# Substitutions in a minibinder against a DNA repair methyltransferase

The starting design is an 80-residue helical minibinder that lays its third helix across the target, a methylated-DNA--[protein]-cysteine S-methyltransferase from Candidatus Paracaedibacteraceae. All structures and binding effects described here are computed, and none has been measured.

Target sequence: MILNVIPKKKFDVTYAEQKKGLFSFGLYGVVEIHYTDDVLHRLAPAADQDCPPMPIFQKIVASGTDFQAEVWQYLLSVKQGETCSYSDVATAIGRPKAYRAVGQAVGANPVGILIPCHRILAKNQAIGGFAWGVDLKRKWLSIENI

Starting design: MSKKEKKKKKKLKEAEKLFKEYKKELKENPDEFDLNKLYKLRYFINEVLPPDDEATEDFLEEIAPLIFIVAMKIQELENQ

In silico complex, binder last:
């Protein structure tokens, strides 16, 4: 997966007319995506329903800061079946005490599942929280044998 | 302990108490968090809780998951 993060003004001009669609993403369930041709911009869970399988994307383009890009790029390195802590993220990007900034950047993740923010665990490997509910986070981790 | 140190310690205890109340409320009543409440919670986390260099590692590890949830919910609601 290739991730390009660009400034918001350039993103809005370059990708002004995105398509939206509902797709089945295997065991993860139904997702809503925003995309331009073969470039993915957003992925979020959606209500269960019949829909076609999600297309294969090899490239993500999103808007964000350099700091967000570093965090999201690190998350892409966290493989299926692995987890990390917020401390791991902060250390990996060279800012070992930037917990608030890391939390903020992780929460700004535009492409759930593929940028795997669900693989970050809280203190003592606790599930923590999840914006789409702890049950969904547990489901996604279980699919990944965690 | 100096007067300044006692006042600072009292503020830290008050902030920790309020933090626990927000965590409990988010866990028990997640659907009651509209944008206004999420902005207040983001302000609290960023401006009221102790800064990163004045807090313990354990406390910072508790803050990060909460700010993650708050930031993601704000993004979802603002993009509607």
């Amino acid at each position: 997966m290739i991730l390009n993060v660009i400034p918001k003004k350039k993103f809005d001009v370059t990708y002004a007319e995105q398509k939206k669609g509902l797709f089945s993403f295997g065991l993860y369930g139904v997702v809503e995506i925003h995309y331009t041709d073969d470039v993915l911009h957003r992925l979020a869970p959606a209500a269960d329903q019949d829909c076609p399988p999600m297309p294969i994307f090899q490239k993500i383009v999103a808007s964000g800061t350099d700091f967000q890009a570093e965090v999201w790029q690190y998350l892409l390195s966290v493989k299926q079946g692995e987890t990390c802590s917020y401390s791991d993220v902060a250390t990996a990007i060279g800012r070992p005490k930037a917990y608030r900034a890391v939390g903020q950047a992780v929460g700004a993740n535009p492409v759930g599942i593929l940028i795997p923010c669900h693989r970050i665990l809280a203190k003592n490997q606790a599930i923590g929280g999840f914006a789409w509910g702890v049950d969904l986070k547990r489901k996604w981790l279980s699919i990944e044998n965690i | 302990m100096s007067k300044k140190e006692k006042k600072k310690k009292k503020k830290l205890k008050e902030a920790e108490k309020l933090f626990k109340e927000y965590k409990k409320e988010l866990k028990e009543n997640p659907d009651e968090f509209d944008l206004n409440k999420l902005y207040k919670l983001r302000y609290f986390i960023n401006e009221v809780l102790p800064p990163d260099d004045e807090a313990t590692e354990d406390f910072l590890e508790e803050i990060a998951p909460l700010i993650f949830i708050v930031a993601m919910k704000i993004q979802e609601l603002e993009n509607q």

The binder's second helix and the following loop gather around target R100, offering backbone hydrogen bonds and a salt bridge from D52. Early in the third helix, binder E57, L60, E61 and A64 surround target Y99. Further along, binder F68, A71 and M72 cover the target helix bearing G103 and G107, and the tail reaches target W132 and R42.

Substitutions always refer to the binder. Each variant is built on and compared with the current lead, initially the starting design.

## 1. F68→M

This substitution is predicted to be advantageous, and it becomes the current lead. In the middle of the third helix, methionine keeps the ring's contacts with target G103, V106, G107 and F130 but gives up Y86 and C117. A flexible chain may fit this glycine-rich surface more easily than a rigid ring, although binder M72 and Q75 each lose a hydrogen bond.

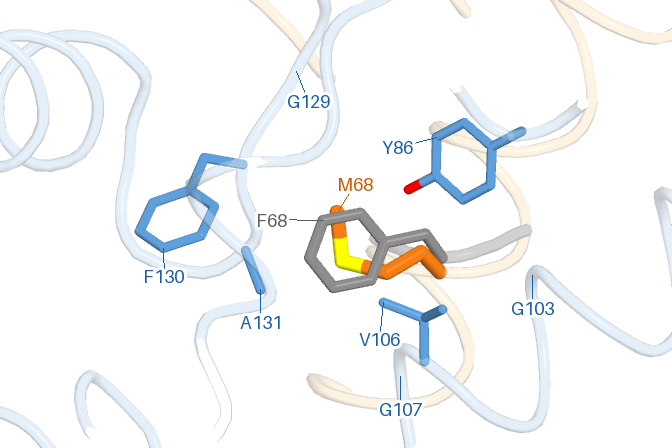
F68→M near target Y86, G103, V106 and G107, with the old side chain gray, the new one orange and target residues blue. Here and below, any dashes link polar atoms that lie close in one sampled model; the discussion ignores those that don't recur across predictions.

## 2. P50→K/L60→F/E61→K

The variant is predicted to bind far worse, and no reliable complex emerges. In the lead, the backbone of loop residue P50 bonds to target R100, while L60 and E61 rest against target Y99. Adding two lysines near target R100 and K123 could cause repulsion, though the phenylalanine may also contribute.

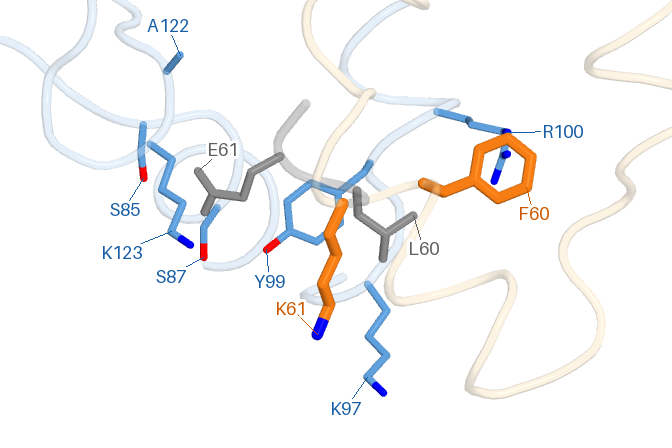
E61→K and L60→F, laid onto the lead's pose, near target Y99, R100 and K123.

## 3. E57→K/L60→Q/E61→Q

Together these are predicted to be severely damaging, leaving the binder's placement uncertain. All three original side chains touch target Y99, and E57 hydrogen-bonds to it. Removing two acids and a hydrophobic contact probably undermines the cradle around that tyrosine.

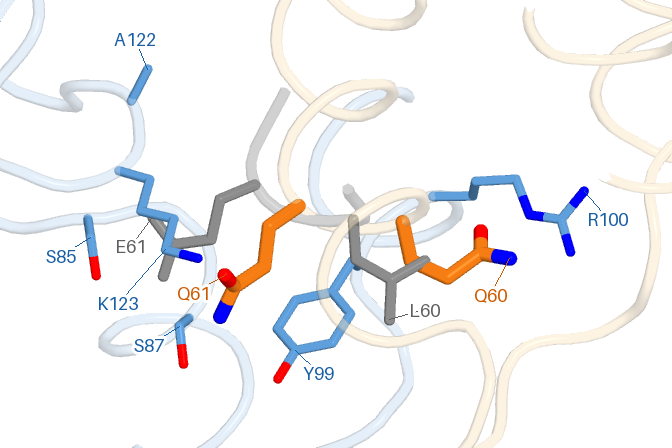
E61→Q and L60→Q beside target Y99, R100 and K123.

## 4. R42→Y/D52→V/K73→R

Predicted binding is much worse, with no dependable docking. Binder R42 has no steady target contact, and K73 touches target A131. D52 is the likeliest source of trouble, since valine can reproduce neither its salt bridge with target R100 nor its side-chain hydrogen bonding beside target Y99. This variant does not isolate it, however.

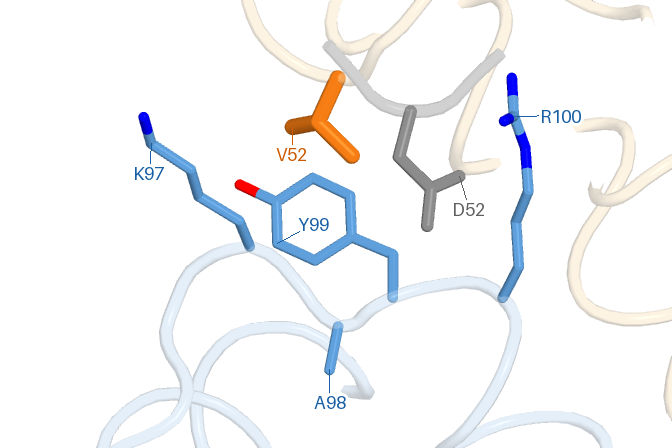
D52→V next to target A98, Y99 and R100.

## 5. A71→N

This variant is predicted to bind worse. Like alanine, asparagine touches target Q104 and G107, and it adds a hydrogen bond to the Q104 backbone. Meanwhile, binder I67 loses contact with target R100, and I69 with target A131. In this background, the larger side chain may unsettle the helix more than its new bond repays.

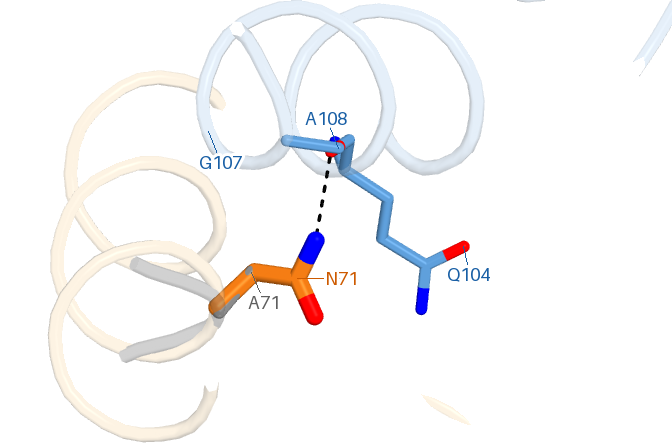
A71→N facing target Q104, G107 and A108.

## 6. P51→Y

This single change is predicted to be highly damaging, and the complex cannot be modelled with confidence. P51 only grazes target R100, so its contacts do not explain the result. The proline may instead shape the loop that presents binder P50 and D52 to that arginine.

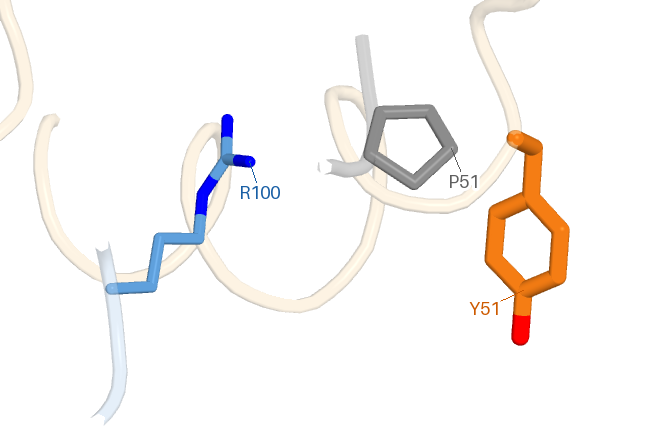
P51→Y, laid onto the lead's pose, near target R100.

## 7. N46→S/P50→V

The pair is predicted to bind far worse, without a convincing bound arrangement. N46, in the second helix, only brushes target R100 and Q104. P50 bonds to R100 through its backbone, which valine could do in principle, so lost loop rigidity is a plausible cause.

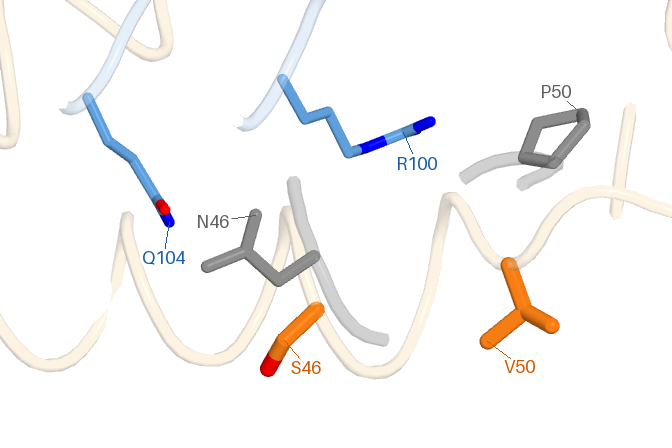
P50→V and N46→S, laid onto the lead's pose, near target R100 and Q104.

## 8. I45→L/A55→L/M68→T

This combination is predicted to bind better, and all three substitutions enter the current lead. L45 preserves the backbone bond to target R100, and L55 newly skims that arginine from the loop. T68 gives up methionine's contact with target F130 but stays against V106 and G107, adding hydrogen bonds to target Y86 and the G103 backbone. Its small hydroxyl-bearing side chain looks well matched here, though the credit cannot be divided.

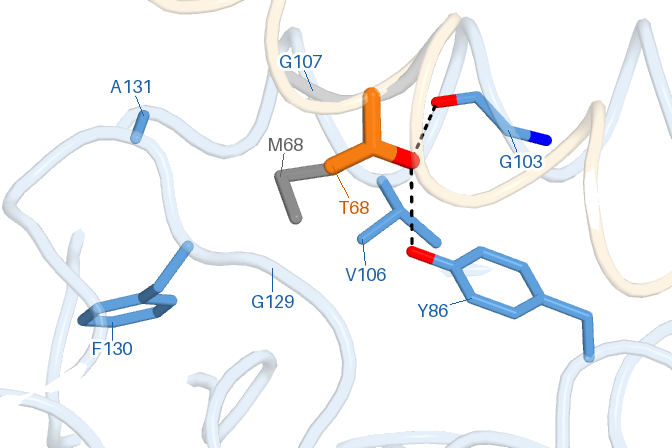
M68→T among target Y86, G103, V106, G107 and F130.

## 9. E61→Y/I63→V/A71→S

These third-helix substitutions are predicted to be damaging. Y61 extends the glutamate's contact with target Y99 to S87 and K123, while V63 and S71 keep their predecessors' partners, target R100 and G107. Binder T68 slips off G107, but other contacts are gained, so the cause is unclear.

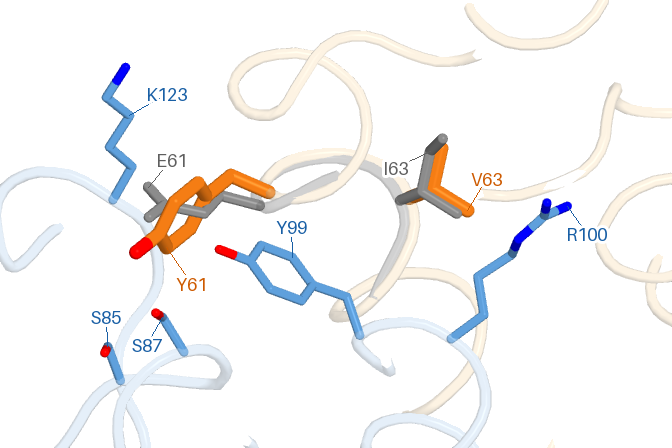
E61→Y and I63→V near target S87, Y99, R100 and K123.

## 10. P50→Y/M72→F

The variant is predicted to bind much worse. Y50 leans against target R100 but loses proline's backbone hydrogen bond, and binder I63 also leaves R100. F72 retains methionine's contacts with target A131 and W132 but not G107. Either ring could be disturbing the fit.

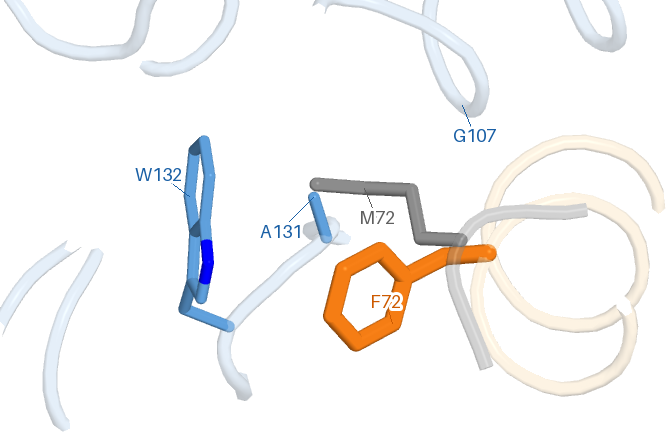
M72→F beside target G107, A131 and W132.

## 11. L49→D/P50→Q/Q75→V

Binding is predicted to be worse. Loop positions 49 and 50 both lose backbone bonds to target R100, and binder D52 loses its salt bridge, although binder V48 picks up a backbone bond. V75 trades a hydrogen bond to the target G107 backbone for contact with A108. An extra acid near R100 apparently cannot make up for these losses.

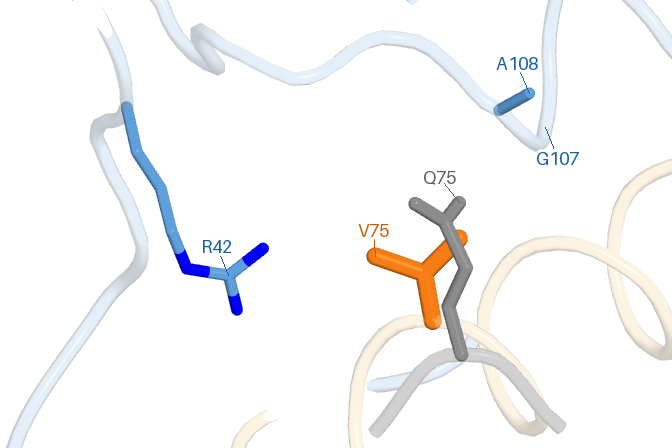
Q75→V near target R42, G107 and A108.

## 12. A64→M/A71→Y

Enlarging these two alanines is predicted to be damaging. M64 touches the same target residues as before, Y86 and Y99, and Y71 adds target Q104 to its G107 contact. Binder I63 loses target R100, suggesting that the added bulk shifts a closely seated helix.

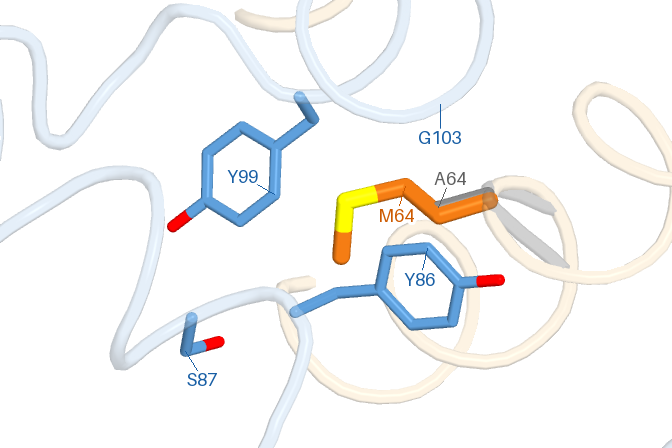
A64→M against target Y86, S87, Y99 and G103.

## 13. D52→E/E61→Q

These conservative changes are predicted to be tolerated, and the current lead stays. E52 loses the salt bridge to target R100 but hydrogen-bonds to the backbones of both Y99 and R100. Q61 keeps target Y99 and also reaches K123. The new polar contacts may offset the missing salt bridge.

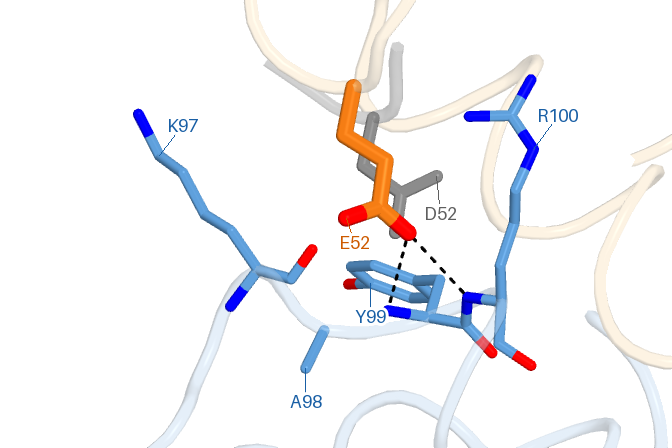
D52→E beside target A98, Y99 and R100.

## 14. I69→V/M72→Q

This variant is predicted to bind better and takes over as the current lead. V69 covers target G129 and F130 just as isoleucine does. Q72 lets go of target W132, keeps G107 and A131, and adds a hydrogen bond to the A131 backbone. Binder E61, P65 and T68 also gain contacts, with target K123, A122 and Y86 respectively. Less bulk and an amide suited to exposed backbone may together seat the helix more snugly.

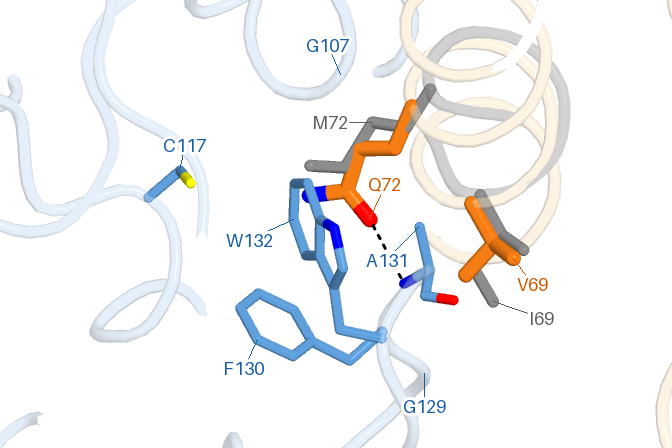
M72→Q and I69→V near target G107, G129, F130, A131 and W132.

## 15. T68→M/A71→N

This pairing is predicted to be strongly damaging. M68 still covers target G103, V106 and G107 but lacks threonine's hydrogen bonds to Y86 and G103. N71 bonds to the target Q104 backbone, while binder Q75 loses its bond to target N109. Two larger side chains one turn apart may crowd the target helix.

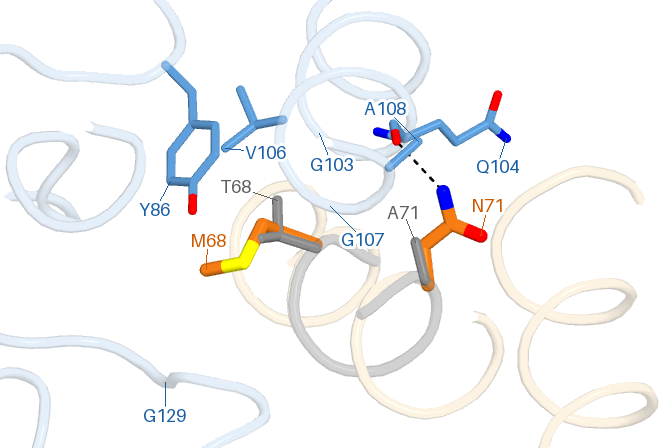
T68→M and A71→N opposite target Y86, G103, Q104 and G107.

## 16. L12→E/T68→M/A71→N

Predicted binding is again far worse. Position 12, in the first helix, has no steady target contact as either residue. M68 touches target Y86 this time but makes neither threonine hydrogen bond, and N71 again bonds to target Q104. Binder L49 and D52 lose hydrogen bonds to target R100 and Y99. Given variant 15, the shared pair probably suffices to explain the drop.

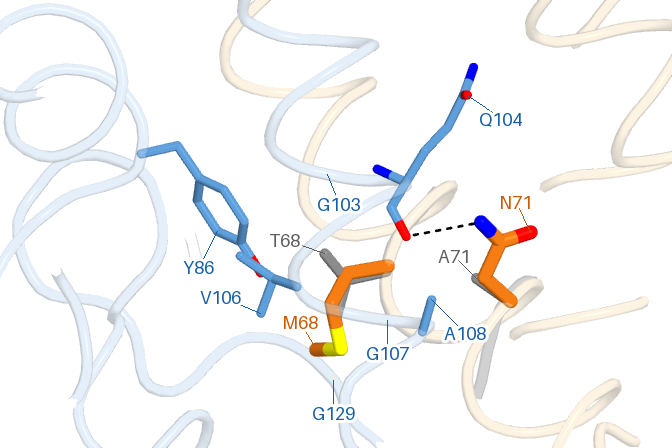
T68→M and A71→N near target Y86, Q104, V106 and G107.

## 17. Q75→R/N79→H

These tail substitutions are predicted to be tolerated, leaving the current lead in place. R75 keeps target A108 and swaps a hydrogen bond to the N109 backbone for contact with P110, while bringing positive charge close to target R42. H79 rests on that same arginine, as asparagine does. Gains and costs may cancel at this edge.

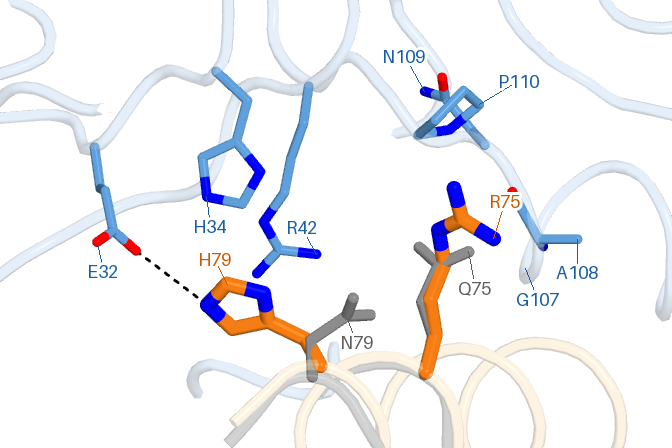
Q75→R and N79→H near target R42, A108, N109 and P110.

## 18. K7→E/E14→K/A71→N

The variant is predicted to bind about as well as the current lead and is not carried forward. Neither first-helix position has steady target contacts before or after. N71 keeps target G107 and bonds to the Q104 backbone, while binder L49 and D52 each lose a hydrogen bond. Unlike in variant 5, asparagine brings no net cost, perhaps because of its changed neighbors or the distant charge swaps.

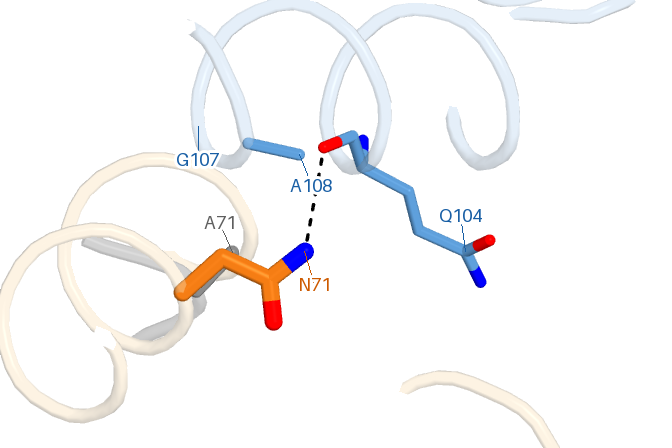
A71→N beside target Q104, G107 and A108.

## 19. V48→D/T68→M

The pair is predicted to be tolerated, with no gain over the current lead. Position 48, ending the second helix, has no steady target contact either way. M68 loses threonine's hydrogen bonds but touches target Y86, G103, V106 and G107, and binder Q72 gains target F130 and W132. Methionine thus seems acceptable beside A71, supporting the idea that it combines badly with N71, although the accompanying substitutions differ.

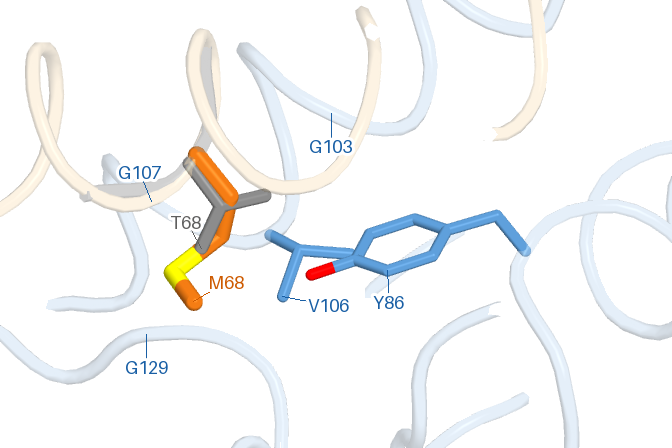
T68→M facing target Y86, G103, V106 and G107.

## What this target wants from a binder

The best design is variant 14, which carries I45→L/A55→L/F68→T/I69→V/M72→Q relative to the start. It is predicted to bind far better than the starting design, with a confidently modelled interface.

Final design: MSKKEKKKKKKLKEAEKLFKEYKKELKENPDEFDLNKLYKLRYFLNEVLPPDDELTEDFLEEIAPLITVVAQKIQELENQ

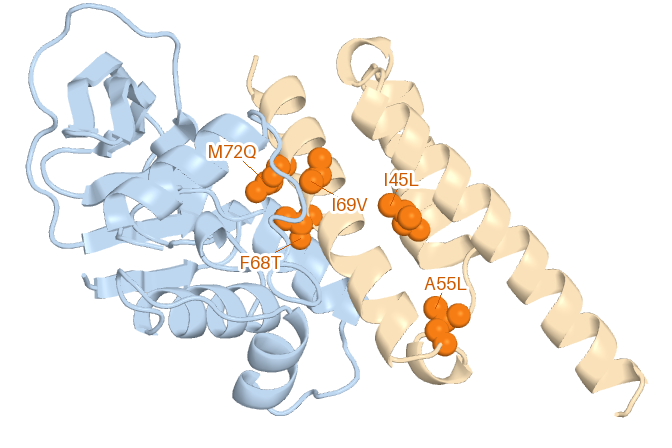
The final complex, with the target pale blue, the binder pale orange and side chains that differ from the start as orange spheres.

The predictions favor a loop that wraps target R100 with backbone hydrogen bonds from binder positions 45, 49 and 50, backed by an acid at 52. Both prolines are best kept, since every variant replacing P50 or P51 is predicted to bind worse, though only P51 is tested alone. Around target Y99, the favored arrangement is E57, a hydrophobic L60 and glutamate or glutamine at 61, with binder D58 pairing with target K123. Variants that add lysine here fare poorly.

Along the target's glycine-rich face, the predictions favor modest side chains: alanine at binder positions 64 and 71, threonine or methionine at 68, and valine at 69 together with a hydrogen-bonding glutamine at 72. The tail at 75 and 79 appears more forgiving. The main things to avoid are aromatic bulk in the central stretch of the third helix, M68 combined with N71, and changes that disturb the loop around target R100.